Antibody variants against a bacterial DUF2493 domain-containing protein

Target sequence: MRVAIVGSRDRKDREAVAAAVRALPSGTVVVSGGCDGPDIWAAETARECGLEVVEHLPDLTGCRRRHEYTEAYYARNRVVAADCDQMIAFVNQARKGGTEYTIKQALKAGKPVQIM

Starting antibody Fv, numbered sequentially along each chain: VH: DVQLQESGPSLVKPSQTLSLTCSVTGDSVDEDYWSWIRKFPGNRLEYMGYVHYDGNTKYNPSLKSRISITRDTSKNQYYLDLNSVTTEDTATYYCANNNFEYWGQGTLVTVSA VL: DIVLTQSPATLSVTPGNSVSLSCRASQSVGNNLHWYQQKSHESPRLLIKAASERASGIPSRFSGSGSGTDFTLSINSVETEDFGMYFCQQSYRQPITFGGGTKLEIK

Computed backbone of the complex, before any changes:
């Protein structure tokens, strides 16, 4: 089973992310977007637990304009949402930013999302 | 046509702050990531960090709290401040955009008493 | 930090012959590996992006290959203007890092 762990870089609660990862069944593949905050904390904890980690980083090659960067980040987020069976999302209080886009993509694909 | 040009002092004394300016023409500092890179004697290249089009920065941890990269969108310039320099900071300093397609010509900065 | 190891450190070649330059990463970088040329008194010039894609204006005698940890820059029929330093650079993880370089010189 493939579980995406995503979240806002505004989050400070590394231990909540680590606890969520430690609760995953053995053999779970953790899917991460590689962003600062929950994405990286989840990947680090998953490796410590002996879980496989798959990271999807944005392809910024050739980007020169703000809108090209924005699309590259969104494209990465779509890959994360597509590559998982379910998602755990660590949101900010404002419910804004790239994490919200990723949640929407997973929900559109009929995948369960646990909001933290 | 994008052009970058470094400017600043060529000689800095140890313990002082090295301050450089990159002037950008043909593109906007608001649209890209803008980086500083240096080449030491002996041809070793070191990536120093960037300033993002929203003003966010990321720095090479090897430089820790010594480095600051800032920008002025009204002048279409971005800047490097490297404080507490030593002779080991003697290098040619380059500015470049994120994909490193455009580079300045480089400016040699010597740190010497 | 991801260490990029370039070999050989120096390559001596007669113009007209072909060469290959190696770059090995300490961990996988996928295709996020780029190649630059730097001639004396010039700034680095992007040659190959994303392991194999020639940058705008780069002659077809330059080509890149590899993925993951092992990458090669090939120059078919070296010309006299090709002599200088060649660097690889990874963009997979911060901090961005460069290889130590290969000097291409006339034999």
């Amino acid at each position: 089973m493939r579980v995406a762990i995503v979240g806002s870089r505004d989050r400070k609660d590394r231990e909540a992310v680590a606890a969520a990862v430690r609760a995953l069944p053995s053999g779970t593949v953790v899917v991460s977007g590689g962003c600062d905050g929950p994405d990286i904390w989840a990947a680090e904890t998953a490796r410590e637990c002996g879980l496989e980690v798959v990271e999807h980083l944005p392809d910024l090659t050739g980007c020169r304009r703000r809108h090209e960067y924005t699309e590259a980040y969104y494209a990465r987020n779509r890959v994360v949402a597509a590559d998982c069976d379910q998602m755990i999302a660590f949101v900010n209080q404002a419910r804004k930013g790239g994490t919200e886009y990723t949640i929407k993509q997973a929900l559109k694909a009929g995948k369960p999302v646990q909001i933290m | 046509d994008v052009q970058l040009q470094e400017s600043g002092p060529s000689l800095v004394k140890p313990s002082q702050t090295l301050s450089l300016t990159c002037s950008v023409t043909g593109d906007s500092v608001d649209e890209d990531y803008w980086s500083w890179i240096r080449k030491f004697p002996g041809n070793r290249l070191e990536y120093m960090g960037y300033v993002h089009y929203d003003g966010n920065t990321k720095y090479n941890p090897s430089l820790k709290s010594r480095i600051s990269i800032t920008r002025d969108t009204s002048k279409n310039q971005y800047y490097l401040d490297l404080n507490s320099v030593t002779t080991e900071d003697t290098a040619t300093y380059y500015c470049a955009n994120n994909n490193f397609e455009y580079w300045g010509q480089g400016t040699l900065v010597t740190v010497s008493a | 930090d991801i260490v990029l190891t370039q070999s050989p450190a120096t390559l001596s070649v007669t113009p007209g012959n072909s060469v290959s330059l190696s770059c090995r990463a300490s961990q996988s970088v996928g295709n996020n590996l780029h190649w630059y040329q730097q001639k004396s008194h010039e700034s680095p010039r992007l040659l190959i992006k994303a392991a194999s894609e020639r940058a705008s204006g780069i002659p077809s005698r330059f080509s890149g290959s590899g993925s993951g940890t092992d990458f090669t820059l090939s120059i078919n029929s070296v010309e006299t203007e090709d002599f200088g330093m060649y660097f690889c650079q990874q963009s997979y993880r911060q901090p961005i890092t460069f290889g130590g370089g290969t000097k291409l010189e006339i034999k």

All structures and binding outcomes here come from prediction, and none has been measured.

1. What does heavy-chain Y53L/D54Q do to the starting design? Predicted binding is greatly reduced. In CDR-H2, Tyr53 lies against target Arg66 and Tyr69, while Asp54 forms a salt bridge with Arg66. The variant has no reliable modelled placement. Losing both an aromatic ring and a charge beside Arg66 is a plausible cause, though their shares cannot be separated.

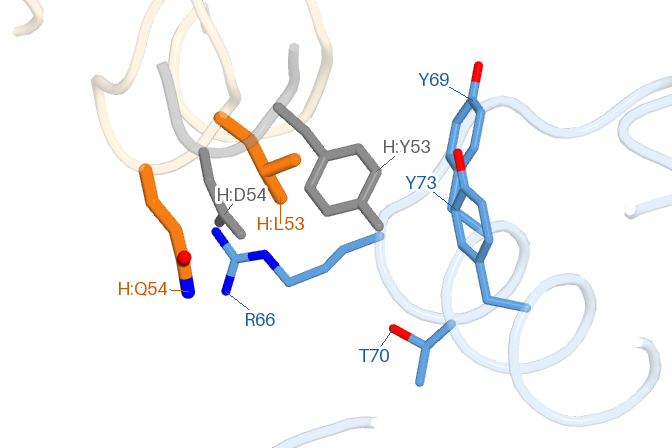
Heavy-chain Y53L/D54Q near target Arg66, Tyr69 and Tyr73, with old side chains gray, new ones orange and target residues blue. These views use one predicted model apiece and draw its polar contacts as dashes; the text goes by what most predictions agree on, which may be fewer bonds.

2. How does light-chain L33V, in CDR-L1, compare with the starting design? Predicted binding is essentially unchanged. Neither leucine nor the smaller valine keeps a contact with the target. Heavy-chain Asn99 gains a hydrogen bond to the backbone of target Cys63, without evident benefit, and the replacement is not kept.

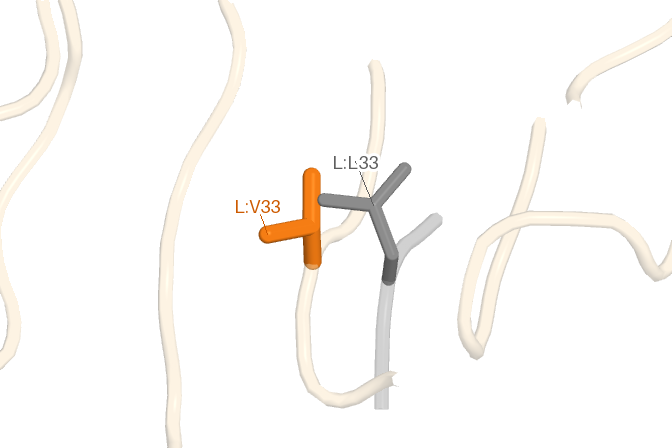
Light-chain L33V, with no target residue near enough to be drawn.

3. What happens with heavy-chain E101D and light-chain I96Y together? The variant scores above the start and becomes the best design so far. In CDR-H3, Glu101 only grazes target Arg64, whereas the shorter Asp101 forms a salt bridge with it. Heavy-chain Asn98 and Asn99 gain hydrogen bonds to the backbone of target Leu60 and Gly62, respectively, while light-chain Lys49 loses its hold on target Thr61. A better-placed carboxylate may explain the gain, but light-chain position 96 could contribute indirectly, although neither residue there engages the target. Both replacements carry forward.

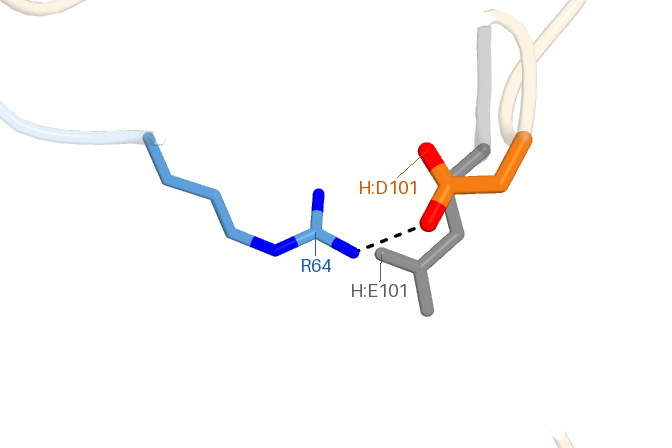
Heavy-chain E101D beside target Arg64.

4. How does heavy-chain Y33F/N99Y fare against the best design so far? It is a much poorer predicted binder. In CDR-H1, Phe33 still rests against target Tyr69 but lacks the hydroxyl that bonded to Tyr73. In CDR-H3, the bulky Tyr99 trades backbone hydrogen bonds at target Gly62 and Cys63 for contacts at Leu60 and Thr61, and heavy-chain Asn98 loses its bond to Leu60. Either replacement could be responsible.

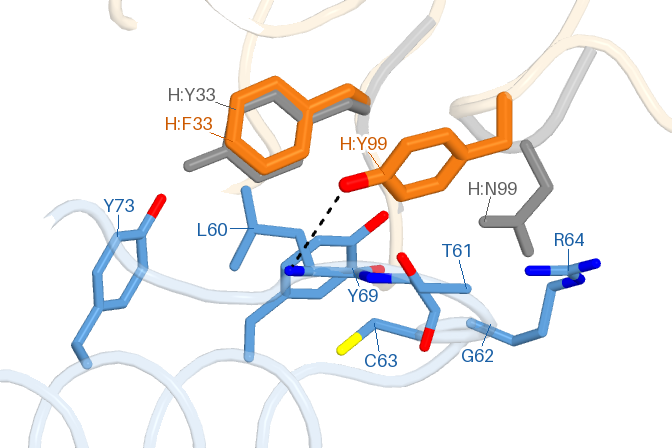
Heavy-chain Y33F/N99Y with target Leu60 through Arg64, Tyr69 and Tyr73.

5. What follows from pairing heavy-chain D101N with light-chain H34T? Predicted affinity is lower. Asn101 resembles aspartate in shape but has no charge, and the salt bridge to target Arg64 disappears. In light-chain CDR-L1, Thr34 gives up histidine's faint contact with target Thr61. Heavy-chain Asn98 and Asn99 also lose contacts. The missing charge is a likely contributor, though it is not tested alone.

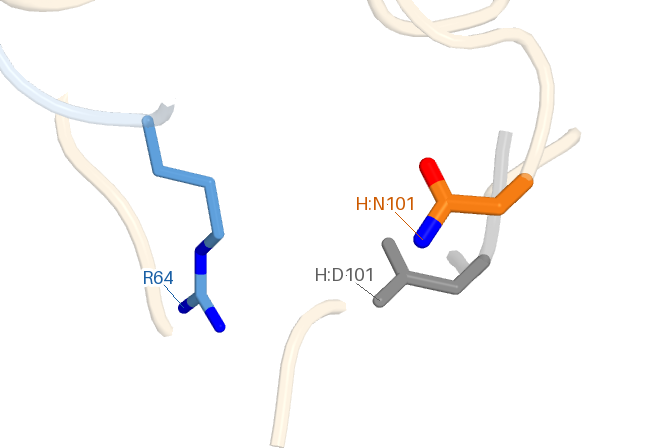
Heavy-chain D101N beside target Arg64.

6. What is the effect of heavy-chain D30E/D32G, both in CDR-H1? The pair is predicted to impair binding severely. The longer Glu30 keeps a backbone hydrogen bond to target Arg66 but loses the salt bridge. Asp32 lies against target Arg64 and Tyr69 and hydrogen-bonds to the latter; glycine, with no side chain, hardly reaches either. Heavy-chain Glu31 and Asn98 lose hydrogen bonds too, suggesting that the disturbance spreads.

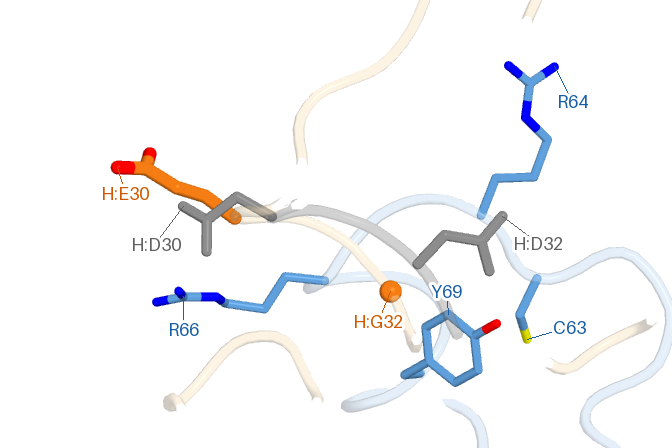
Heavy-chain D30E/D32G near target Arg64, Arg66 and Tyr69.

7. Where does heavy-chain D32R/N97D stand? It scores far below the best design so far, and the complex cannot be modelled with confidence. Arg32 puts a long, positive side chain where aspartate met target Arg64 and Tyr69, so repulsion and crowding are plausible. The effect of adding an acid at CDR-H3 position 97, where asparagine only brushed Arg64, cannot be separated out.

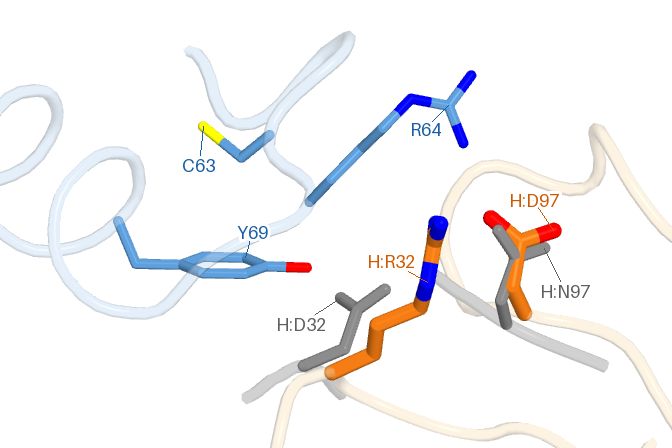
Heavy-chain D32R/N97D near target Cys63, Arg64 and Tyr69.

8. What comes of heavy-chain N98S/N99S in CDR-H3? Predicted affinity is much lower. Ser98 keeps the hydrogen bond to target Tyr69 but loses asparagine's packing against that ring and its bond to the Leu60 backbone. Ser99 scarcely reaches target Gly62 and Cys63, whose backbone Asn99 bonded. The serines are still polar, but together they appear too short to fill this part of the interface.

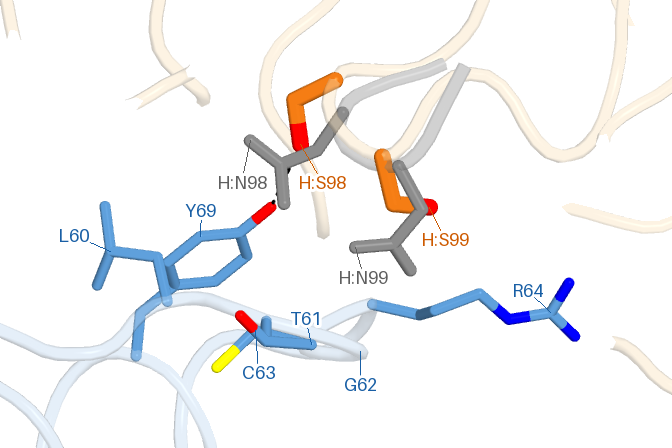
Heavy-chain N98S/N99S with target Leu60 through Arg64 and Tyr69.

9. How does heavy-chain D32G/D101E perform? Predicted binding is sharply reduced, and no dependable arrangement of the complex emerges. The variant removes the Asp32 side chain and restores the original glutamate in place of salt-bridging Asp101. Both aspartates contacted target Arg64, so the pair may weaken the grip on that residue from two loops at once.

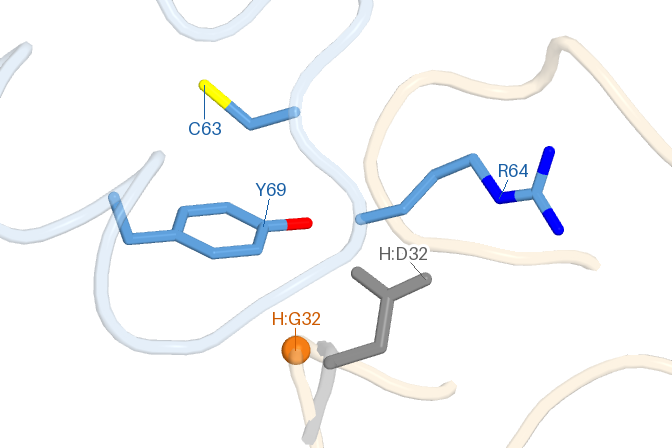
Heavy-chain D32G near target Cys63, Arg64 and Tyr69.

10. What does heavy-chain D32Y do by itself? It gives a far poorer predicted binder, whose position on the target is uncertain. Tyrosine can form hydrogen bonds, but it is neutral and much larger than aspartate. The site beside target Arg64 and Tyr69 seems to need something the ring cannot supply, perhaps compactness, negative charge or both.

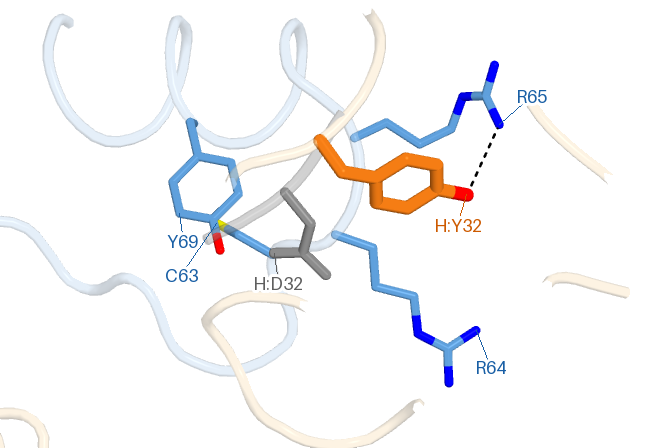
Heavy-chain D32Y near target Arg64, Arg65 and Tyr69.

11. Does heavy-chain N56E, in CDR-H2, change the prediction? The variant scores about level with the best design so far and is not kept. Asn56 only skims target Arg9, while Glu56 forms a salt bridge with it. The new contact does not explain the flat result, although an exposed ion pair can gain little over the same charges surrounded by water.

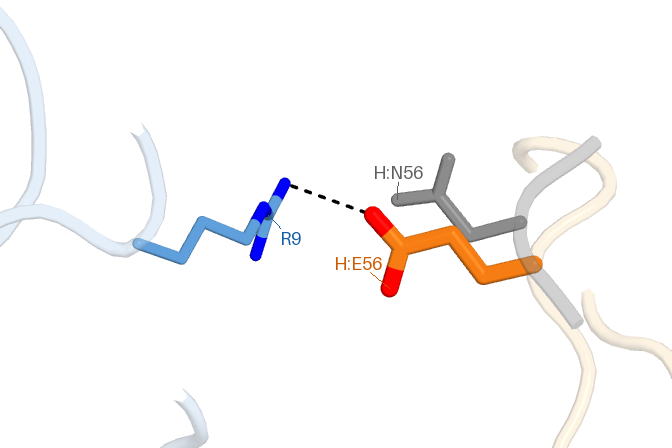
Heavy-chain N56E beside target Arg9.

12. What about heavy-chain D32G alone? Predicted affinity is far lower. Contact with target Arg64 and Tyr69 fades at this position, and the antibody shifts. Heavy-chain Gly26 and Asp27 pick up interactions with Arg64, but heavy-chain Glu31 and Asp54 lose bonds to target Arg66. Removing this one side chain is enough for a large loss, suggesting that Asp32 helps seat the whole antibody.

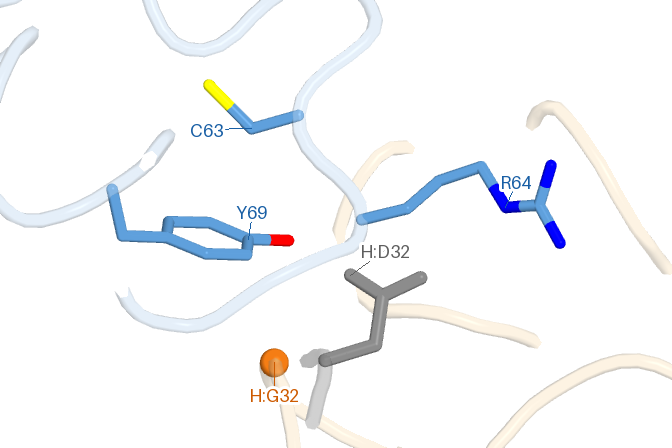
Heavy-chain D32G with target Cys63, Arg64 and Tyr69.

13. How does heavy-chain D32Y/N97G turn out? It scores far below the best design so far, with no trustworthy binding geometry. Gly97 removes a side chain that lay marginally against target Arg64. Any room or flexibility this adds does not make up for tyrosine replacing Asp32 and its contacts with target Arg64 and Tyr69.

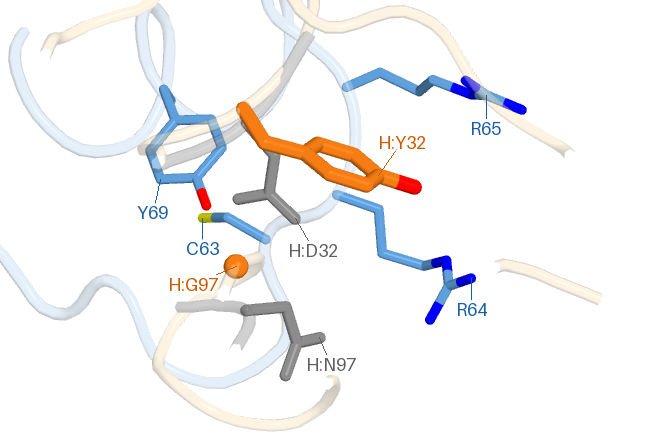
Heavy-chain D32Y/N97G near target Arg64, Arg65 and Tyr69.

14. What is the result of heavy-chain N98L? Predicted binding is improved, making this the best design so far. Asn98 hydrogen-bonded to target Tyr69 and the Leu60 backbone; leucine gives up both bonds and nestles against both residues. Heavy-chain Asn99 moves its bond from target Gly62 to Leu60, and heavy-chain Tyr102 gains one to Arg64. Nonpolar bulk seems to suit this spot better than polar bonding, which also fits the result with the serine pair. Leu98 carries forward.

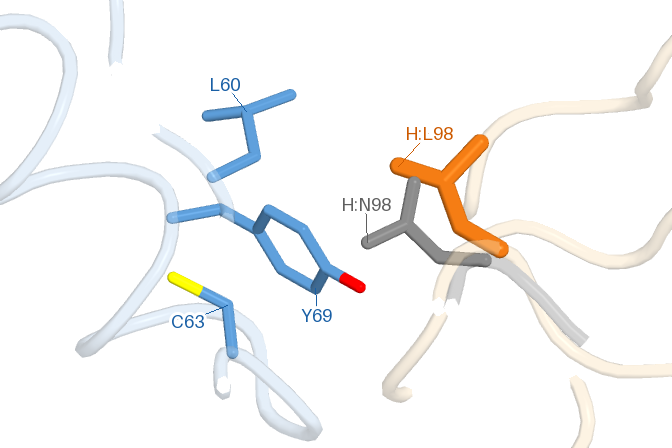
Heavy-chain N98L with target Leu60, Cys63 and Tyr69.

15. Does heavy-chain D54E make a difference? Predicted binding is about the same. The longer glutamate preserves the CDR-H2 salt bridge with target Arg66, although heavy-chain Glu31 no longer lies against that arginine. Either acid appears to serve, perhaps because arginine is flexible enough to meet both. Asp54 stays.

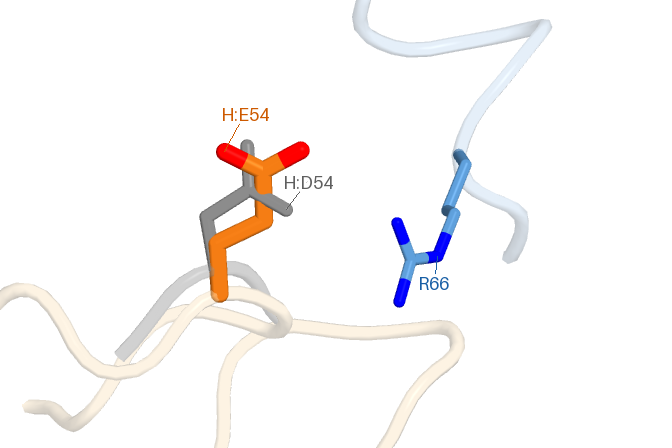
Heavy-chain D54E beside target Arg66.

16. What happens when heavy-chain D32M accompanies light-chain K49N? The combination is predicted to impair binding greatly. Met32 still lies against target Arg64 but loses Tyr69, and heavy-chain Asp30, Glu31 and Tyr33 lose hydrogen bonds to target Arg66 or Tyr73. At light-chain framework position 49, both residues only brush target Thr61 and Gly62. The damage in CDR-H1 points to methionine, though the variant does not isolate it.

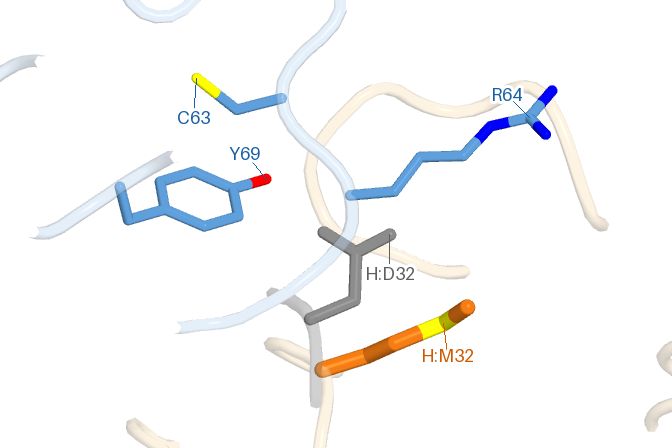
Heavy-chain D32M near target Cys63, Arg64 and Tyr69.

17. How does heavy-chain V29I/H52N compare with the best design so far? It is a better predicted binder, and both replacements are kept. Neither position 29 in CDR-H1 nor position 52 in CDR-H2 holds a contact with the target, before or after. Heavy-chain Asp32, however, gains a salt bridge with target Arg64. The replacements may subtly reposition the loops, but the contacts do not show how, or which one matters.

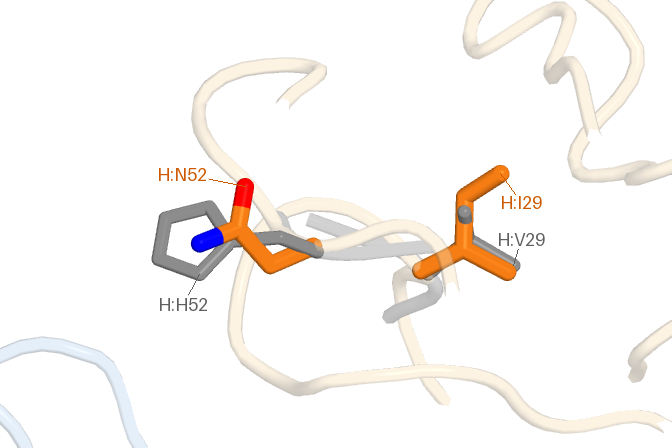
Heavy-chain V29I/H52N, with no target residue near enough to be drawn.

Variant 17 is the best overall and a far better predicted binder than the start, with a confidently modelled interface. It carries heavy-chain V29I/H52N/N98L/E101D and light-chain I96Y.

Final sequence: VH: DVQLQESGPSLVKPSQTLSLTCSVTGDSIDEDYWSWIRKFPGNRLEYMGYVNYDGNTKYNPSLKSRISITRDTSKNQYYLDLNSVTTEDTATYYCANLNFDYWGQGTLVTVSA VL: DIVLTQSPATLSVTPGNSVSLSCRASQSVGNNLHWYQQKSHESPRLLIKAASERASGIPSRFSGSGSGTDFTLSINSVETEDFGMYFCQQSYRQPYTFGGGTKLEIK

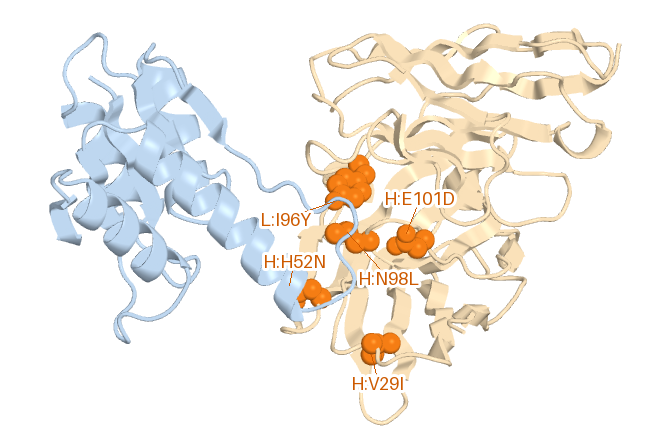
The final complex, with the target pale blue, the antibody pale orange and side chains that differ from the start shown as orange spheres.

For this target, the predictions favor acidic side chains facing its run of arginines, Arg64, Arg65 and Arg66. Heavy-chain Asp27, Asp30, Asp32 and Asp54 provide the salt bridges, and Glu31 bonds to the Arg66 backbone. Asp32, which also bonds to target Tyr69, has the strongest support: every variant replacing it scores far lower. Heavy-chain position 54 accepts either acid. Aspartate is favored at heavy-chain 101, though the evidence comes from paired replacements and its salt bridge is not among the final contacts.

Around target Leu60, Tyr69 and Tyr73, the predictions favor close packing with a few well-placed hydrogen bonds. Heavy-chain Leu98 supplies nonpolar bulk, Tyr33 and Tyr53 supply aromatic rings, and Asn99 bonds to the target backbone; these last three are tested only in pairs. Further contacts, never varied, include heavy-chain Lys58 with target Asp36, and light-chain Tyr92 and Arg93 near target Leu57 and Glu55.

The predictions argue against glycine, bulky or positive residues at heavy-chain 32, against shrinking heavy-chain 98 and 99 together, and against removing the heavy-chain ring at 53 along with the charge at 54. An extra salt bridge to target Arg9 brings no predicted gain, whereas replacements that do not touch the target can still improve predicted binding.